A nanobody against excinuclease ABC subunit C

A phenylalanine on a helix of bacterial excinuclease ABC subunit C, a DNA repair protein, is the landmark of this site. Around it lie a second phenylalanine, a methionine, serines, and a surface rich in lysine and arginine.

Target sequence: MFFYIYVLESIKDGKRYIGYTNNLKKRIEEHKKGMSFSTKFRLPFELAYFEGCKNIEDAKRRENYLKTTQGRRFLGLRLQEHKRHKTAFGSGS

Starting nanobody: QVQLVESGGGLVQAGGSLRLSCAASGFLSRNYIMGWYRQAPGKEREFVAAIETRSGTTYYADSVKGRFTISRDNAKNTVYLQMNSLKPEDTAVYYCAVAAEDPGNDDVWSDYWGQGTQVTVSS

The two are predicted to dock like this:
């Protein structure tokens, strides 16, 4: 069984939510229903990234890492082309 | 980490009132939202009410508008839920929740949840 670490980006404010789950599809639907307090008022979200591993403790540690300054830098580099395309479409200034 | 302590639950007759409290301690960013969810047996957890800490803006589920009032004591990092005109369908475990920016990465928000307090409304 895989555990997924996932990154949502708010279309409304451009900021993130990071979590882990063993059922990514179900968890994304829960966010859309407003069942997570930290995403309810910032809908809609886009799923921007996810990773999988087979141990829940590895997933928890990875989730915490991605919430750090170093994890923010990792995501910036990992998603550089995705962000470049979004900035080209989303920037009017 | 944030720690949340709820209080004020109990048994009350329909038409009655209860006041829930939730005190937050630990690290909190300048900008966070506090509020309440509830879960009845066999149902999904549902939103009840929330208040933004800086603006004071409040939000209510349609099912509680006009009956419930959320308020905040900024000095104590505490929110209150005044529940009036209670109905049997308000019976649930009420959970305090905080949405706040992470201390190490202000680009990310996280949830923090209390252990819950039982509210039972008898007919």
């Amino acid at each position: 069984m895989f555990f997924y670490i996932y990154v949502l980006e708010s279309i409304k404010d451009g900021k993130r939510y990071i979590g882990y789950t063993n059922n990514l599809k179900k968890r994304i639907e829960e966010h859309k229903k407003g069942m997570s307090f930290s995403t309810k008022f910032r809908l809609p979200f886009e799923l921007a990234y996810f990773e999988g591993c087979k141990n829940i403790e590895d997933a928890k540690r990875r989730e915490n890492y991605l919430k750090t300054t170093q994890g923010r830098r990792f995501l910036g580099l990992r998603l550089q082309e995705h962000k470049r395309h979004k900035t080209a479409f989303g920037s009017g200034s | 980490q944030v720690q949340l302590v709820e209080s004020g639950g109990g048994l009350v007759q329909a038409g009655g009132s209860l006041r829930l409290s939730c005190a937050a301690s630990g690290f909190l960013s300048r900008n966070y939202i506090m509020g309440w969810y509830r879960q009845a047996p066999g149902k999904e957890r549902e939103f009840v009410a929330a208040i933004e800490t800086r603006s004071g803006t409040t939000y209510y589920a349609d099912s509680v508008k006009g009956r419930f009032t959320i308020s905040r004591d900024n000095a104590k990092n505490t929110v209150y839920l005044q529940m009036n005109s209670l109905k049997p369908e308000d019976t649930a475990v009420y959970y305090c929740a905080v949405a706040a920016e992470d201390p190490g990465n202000d680009d990310v928000w996280s949830d923090y949840w209390g252990q819950g307090t039982q509210v039972t409304v008898s007919s």

All structures here, and all judgments of whether a substitution strengthens, weakens or preserves binding, are computed rather than measured. Numbering is sequential along each chain and follows no antibody scheme.

The binder initially surrounds the landmark, target Phe37, with framework and CDR residues, while its long CDR3 loop reaches target Lys15, Arg16, Lys67 and Arg72. Each step modifies the template, meaning the best design so far.

Step 1. In this model, V108W appears to leave the binder worse at binding the target. Val108 in CDR3 rests against target Ile18, whereas the tryptophan variant cannot be placed reliably. The indole is probably too large for the space that valine occupies, and valine stays.

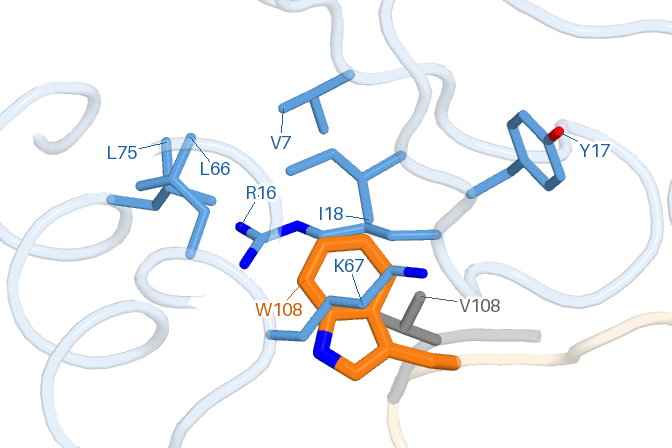
V108W beside target Tyr17, Ile18 and Leu66, with the old side chain gray, the new one orange and target residues blue. In every panel, a dashed line is a polar contact in that particular model; a bond that most other predictions lack is treated as absent in the text.

Step 2. With N105Q in place, the target is predicted to be engaged less well than by the template. Asn105 in CDR3 lies against target Lys67 and Arg72, and glutamine leaves the binding geometry uncertain. Since both residues carry an amide, the extra length is the likely difficulty. Asparagine is kept.

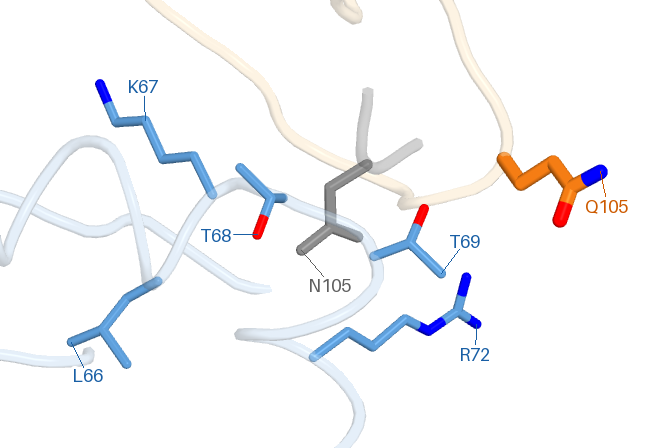
N105Q laid onto the template's pose, near target Lys67, Thr68 and Arg72.

Step 3. Against the target, the S110V form is computed to perform worse than the template. Ser110 in CDR3 hydrogen-bonds to target Lys67. Valine has no hydroxyl to offer, which may explain the loss, although no dependable arrangement emerges to show it. Serine remains.

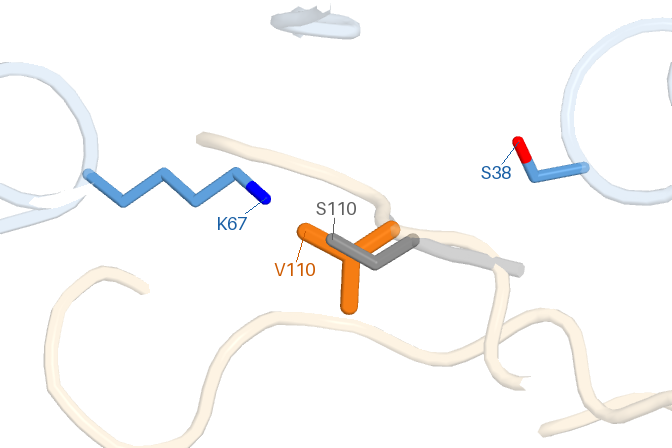
S110V with target Ser38 and Lys67.

Step 4. The D107L mutant is predicted to bind more avidly than the template, and replaces it. Asp107 in CDR3 forms a salt bridge with target Arg16 and touches Arg72. Leucine gives up the bridge, keeps the main-chain hydrogen bond to Arg16, and lies against target Lys15, Arg16 and Arg72. These basic residues have long hydrocarbon stems, so nonpolar packing plausibly outweighs the lost charge pair. Elsewhere, binder Arg45 gains a hydrogen bond to the backbone of target Met35, while binder Glu101 loses its salt bridge to target Lys15.

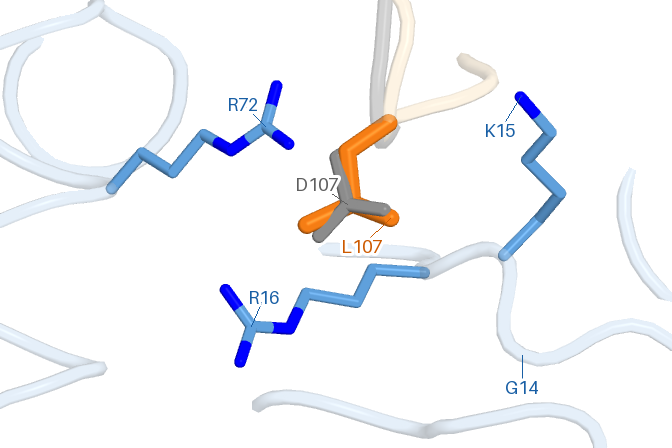
D107L among target Lys15, Arg16 and Arg72.

Step 5. The expected effect of W109Q on affinity is strongly detrimental. Trp109 in CDR3 lies against target Lys15 and Arg42. Glutamine preserves the main-chain bond to target Arg16 and both touches and hydrogen-bonds to Arg42, but no longer packs against Lys15. A small amide seems a poor replacement for a broad ring between cationic side chains, and tryptophan stays.

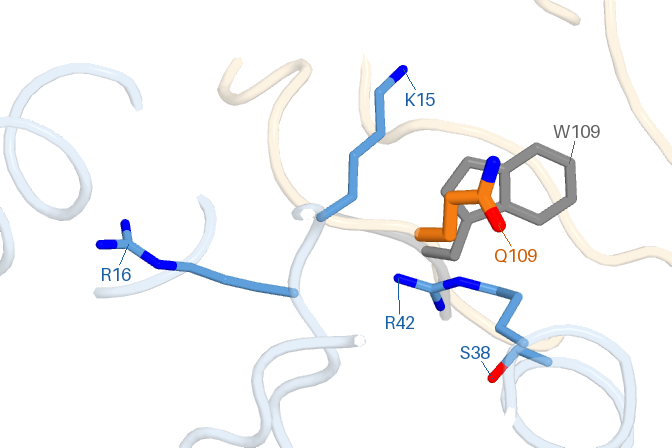
W109Q with target Lys15, Arg16 and Arg42.

Step 6. In this model, I33D and Y59R together appear to leave the binder far better at binding, and both enter the template. In CDR1, Ile33 was touching target Phe41, whereas Asp33 meets target Phe37. In CDR2, Arg59 lies against Phe41 as tyrosine did. Binder Asp111 also gains packing against Phe37 and a hydrogen bond to its backbone. Arginine may pair favorably with the aromatic ring, or the binder may seat better around Phe37, but neither substitution can be credited alone.

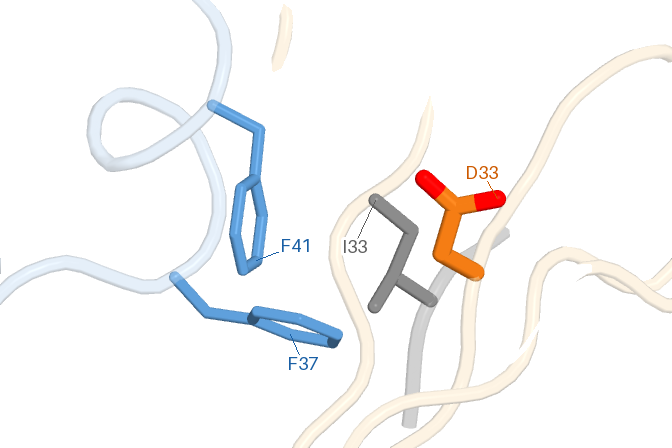
I33D beside target Phe37 and Phe41.

Step 7. With A99M in place, modelled engagement of the target is far poorer than the template's. Ala99 in CDR3 fits against target Phe37 and Ser38, and the methionine variant finds no convincing fit. There is probably room for little more than a methyl group, so alanine is retained.

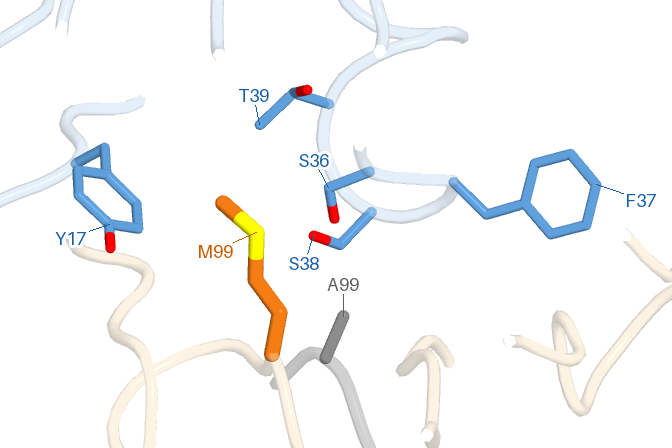
A99M near target Ser36, Phe37 and Ser38.

Step 8. The E101L form is predicted to perform far worse than the template. At this CDR3 position, glutamate and leucine alike only graze target Lys15, so the direct contacts do not explain the drop. The loop may shift, since binder Asp102 parts from target Lys67 and binder Leu107 from target Lys15. Glutamate stays.

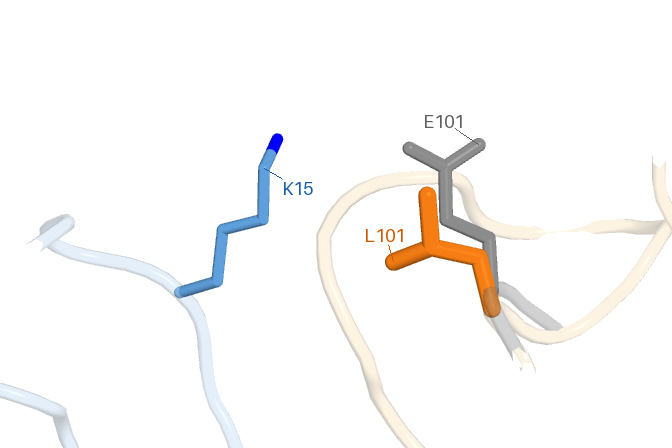
E101L with target Lys15.

Step 9. The V98R mutant is expected to bind far less avidly than the template. Val98 in CDR3 scarcely reaches target Phe37, yet arginine leaves the complex without a trustworthy structure. Valine may support the base of the loop in a way that a long, charged side chain cannot. The template is unchanged.

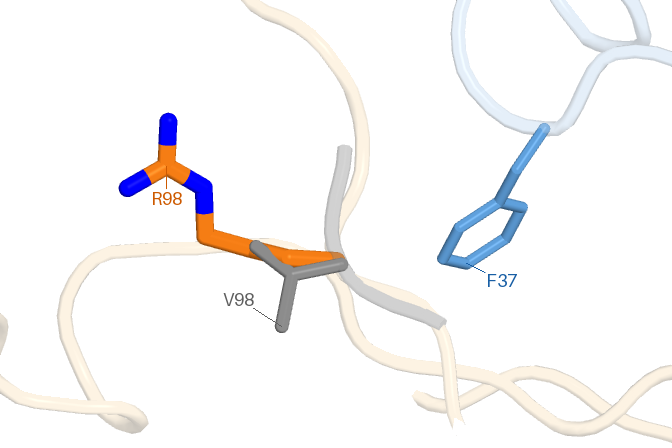
V98R laid onto the template's pose, with target Phe37.

Step 10. The computed effect of D106Q on affinity is severely detrimental. Asp106 in CDR3 forms a salt bridge with target Arg72, and its backbone hydrogen-bonds to target Lys15. Neutral glutamine keeps only the backbone bond. This charge pair appears to matter more than the one given up at binder position 107, and aspartate is kept.

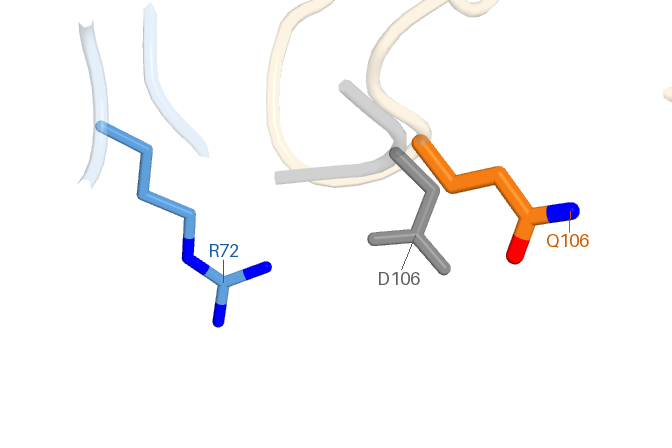
D106Q with target Arg72.

Step 11. In this model, A99F with S110Y appears to make the binder far worse. In the template's CDR3, Ala99 touches target Phe37 and Ser38, and Ser110 bonds to target Lys67. The variant has no reliable placement. Crowding by the new rings would agree with earlier losses at both positions, though their shares cannot be separated. Neither is adopted.

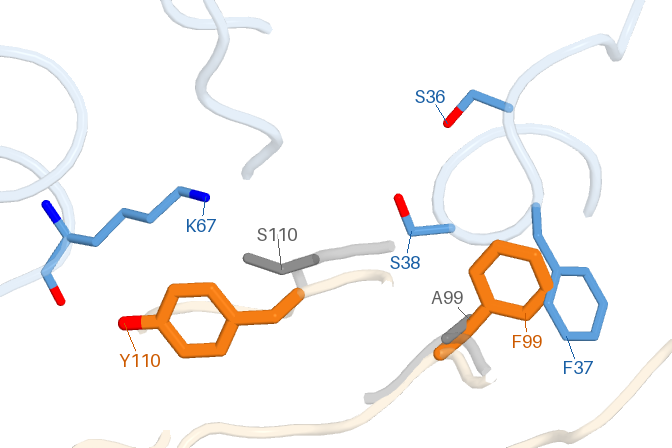
A99F and S110Y laid onto the template's pose, near target Phe37, Ser38 and Lys67.

Step 12. With G104H in place, the target is predicted to be engaged about as well as by the template. Gly104 in CDR3 hydrogen-bonds through its backbone to target Thr69. Histidine loses the bond to that residue's main chain but still bonds to Thr69 through its own backbone. Its side chain probably faces solvent, adding little and costing little. The template keeps glycine.

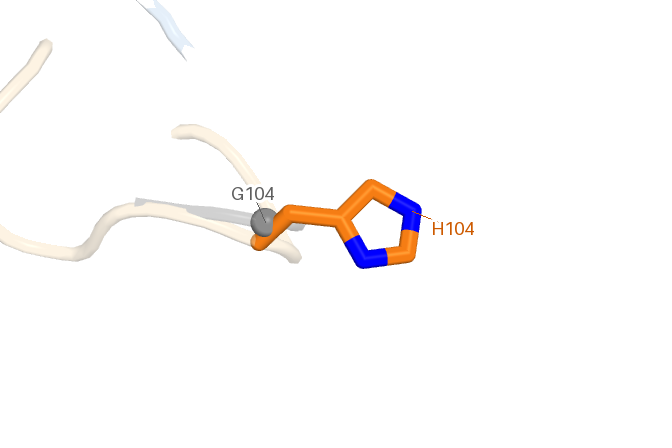
G104H, with no target residue close enough to be drawn.

Step 13. The form carrying G104L and D111S is computed to perform far worse than the template. In CDR3, Gly104 bonds to target Thr69, while Asp111 hydrogen-bonds to target Ser36 and Ser38 and to the backbone of Phe37 and Ser38. The variant's contacts cannot be assigned with confidence. Since position 104 tolerates histidine, suspicion falls on the lost carboxylate, but leucine may contribute. Both are discarded.

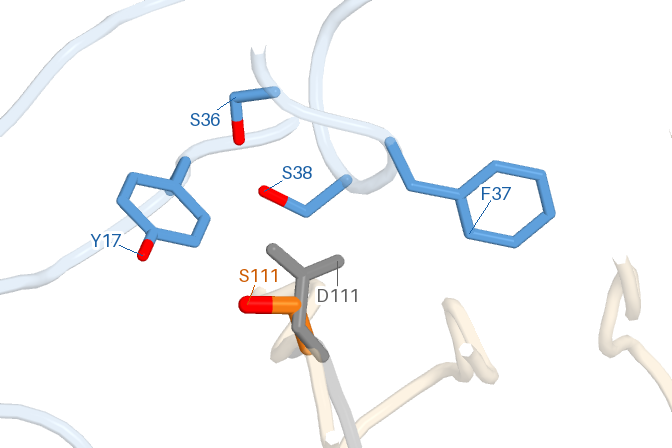
D111S beside target Ser36, Phe37 and Ser38.

Step 14. The D102N mutant is predicted to bind more avidly and becomes the template. Aspartate and asparagine at this CDR3 position both rest against target Lys67, so that contact does not explain the gain. Binder Asn105 acquires a hydrogen bond to the backbone of target Leu66, while binder Leu107 loses its packing against target Lys15. The neutral amide may let the loop settle more favorably.

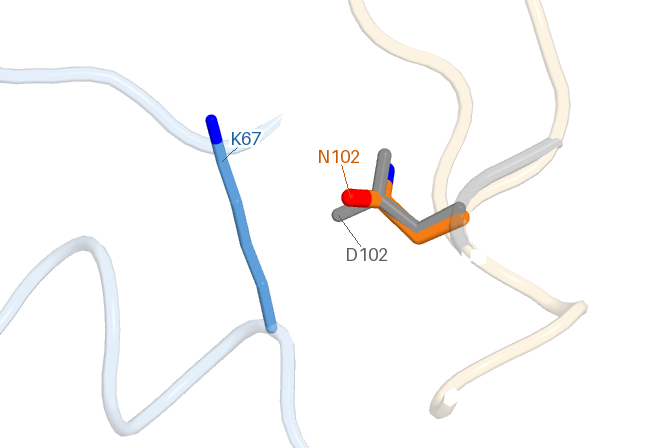
D102N with target Lys67.

Step 15. The expected effect of W109R on affinity is strongly detrimental. Like glutamine at this CDR3 position, arginine keeps the main-chain bond to target Arg16 and contact with Arg42, but loses tryptophan's packing against target Lys15. It also brings positive charge close to Arg42. Both results suggest that the aromatic surface matters, and tryptophan remains.

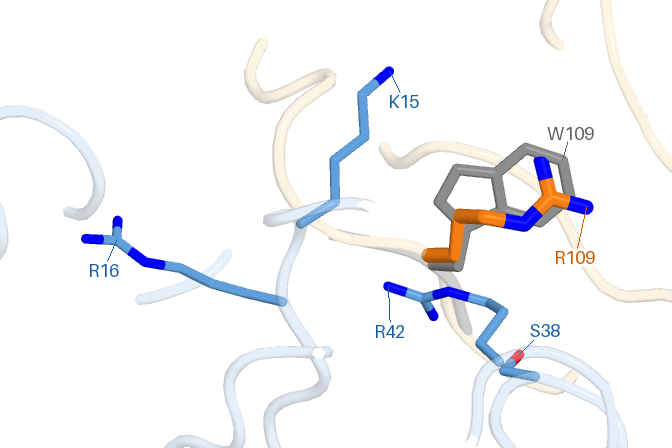
W109R with target Lys15, Arg16 and Arg42.

Step 16. In this model, R59M with N102W appears to leave the binder far worse at binding. Met59 in CDR2 still meets target Phe41, and Trp102 in CDR3 still meets target Lys67. Nearby, binder Asn105 trades its bond to the backbone of target Leu66 for one to that of Lys67, and loses contact with target Thr68. A displaced loop or the missing arginine could be responsible. Neither substitution is kept.

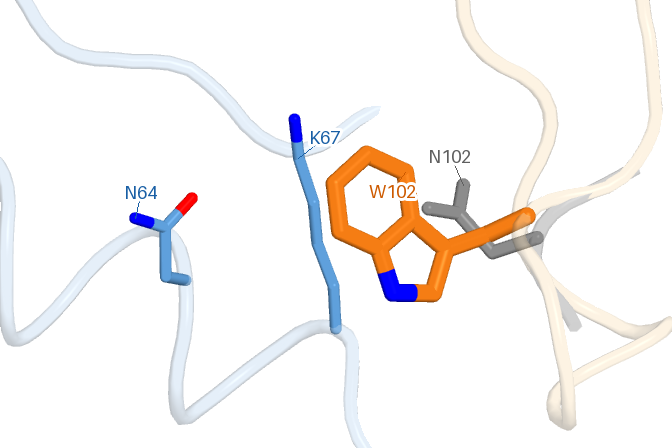
N102W near target Asn64 and Lys67.

The best design is the template from step 14, carrying I33D, Y59R, D102N and D107L. It is predicted to bind far better than the starting nanobody, and its interface is modelled with confidence.

Final sequence: QVQLVESGGGLVQAGGSLRLSCAASGFLSRNYDMGWYRQAPGKEREFVAAIETRSGTTRYADSVKGRFTISRDNAKNTVYLQMNSLKPEDTAVYYCAVAAENPGNDLVWSDYWGQGTQVTVSS

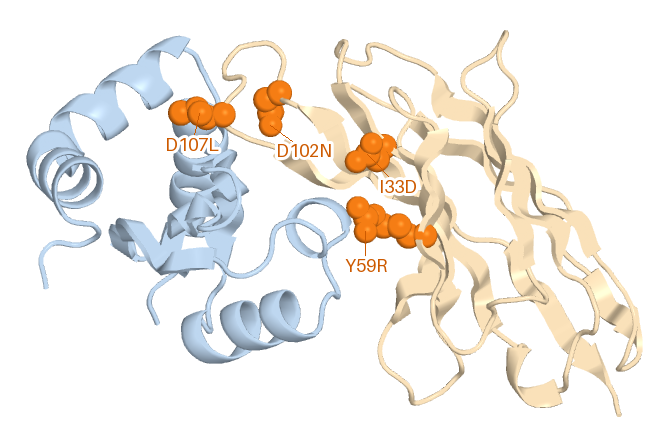
The whole final complex, with the target pale blue, the binder pale orange and the side chains that differ from the start as orange spheres.

Around target Phe37 and Phe41, the predictions favor a close fit: a small alanine at binder position 99, probably a carboxylate at 111 for the target's serines, and Asp33 with Arg59, supported only as a pair. The binder's Tyr37, Glu44 and Phe47 also contact this region, but their importance is untested.

Along the target's basic surface, the predictions favor a mixture of packing and polar contacts from CDR3. Leu107 and Trp109 supply nonpolar and aromatic surface, Asp106 pairs with target Arg72, and Ser110 bonds to target Lys67. The binder also fares better with asparagine at 102 and 105, valine at 98 and 108, and glutamate at 101. The changes to avoid are added bulk at 98, 99, 105 or 108, loss of the ring at 109 or the serine at 110, and removal of the acids at 101 and 106. Because removing those at 102 and 107 improves predicted binding, each acid facing this positive surface is best judged in its own setting.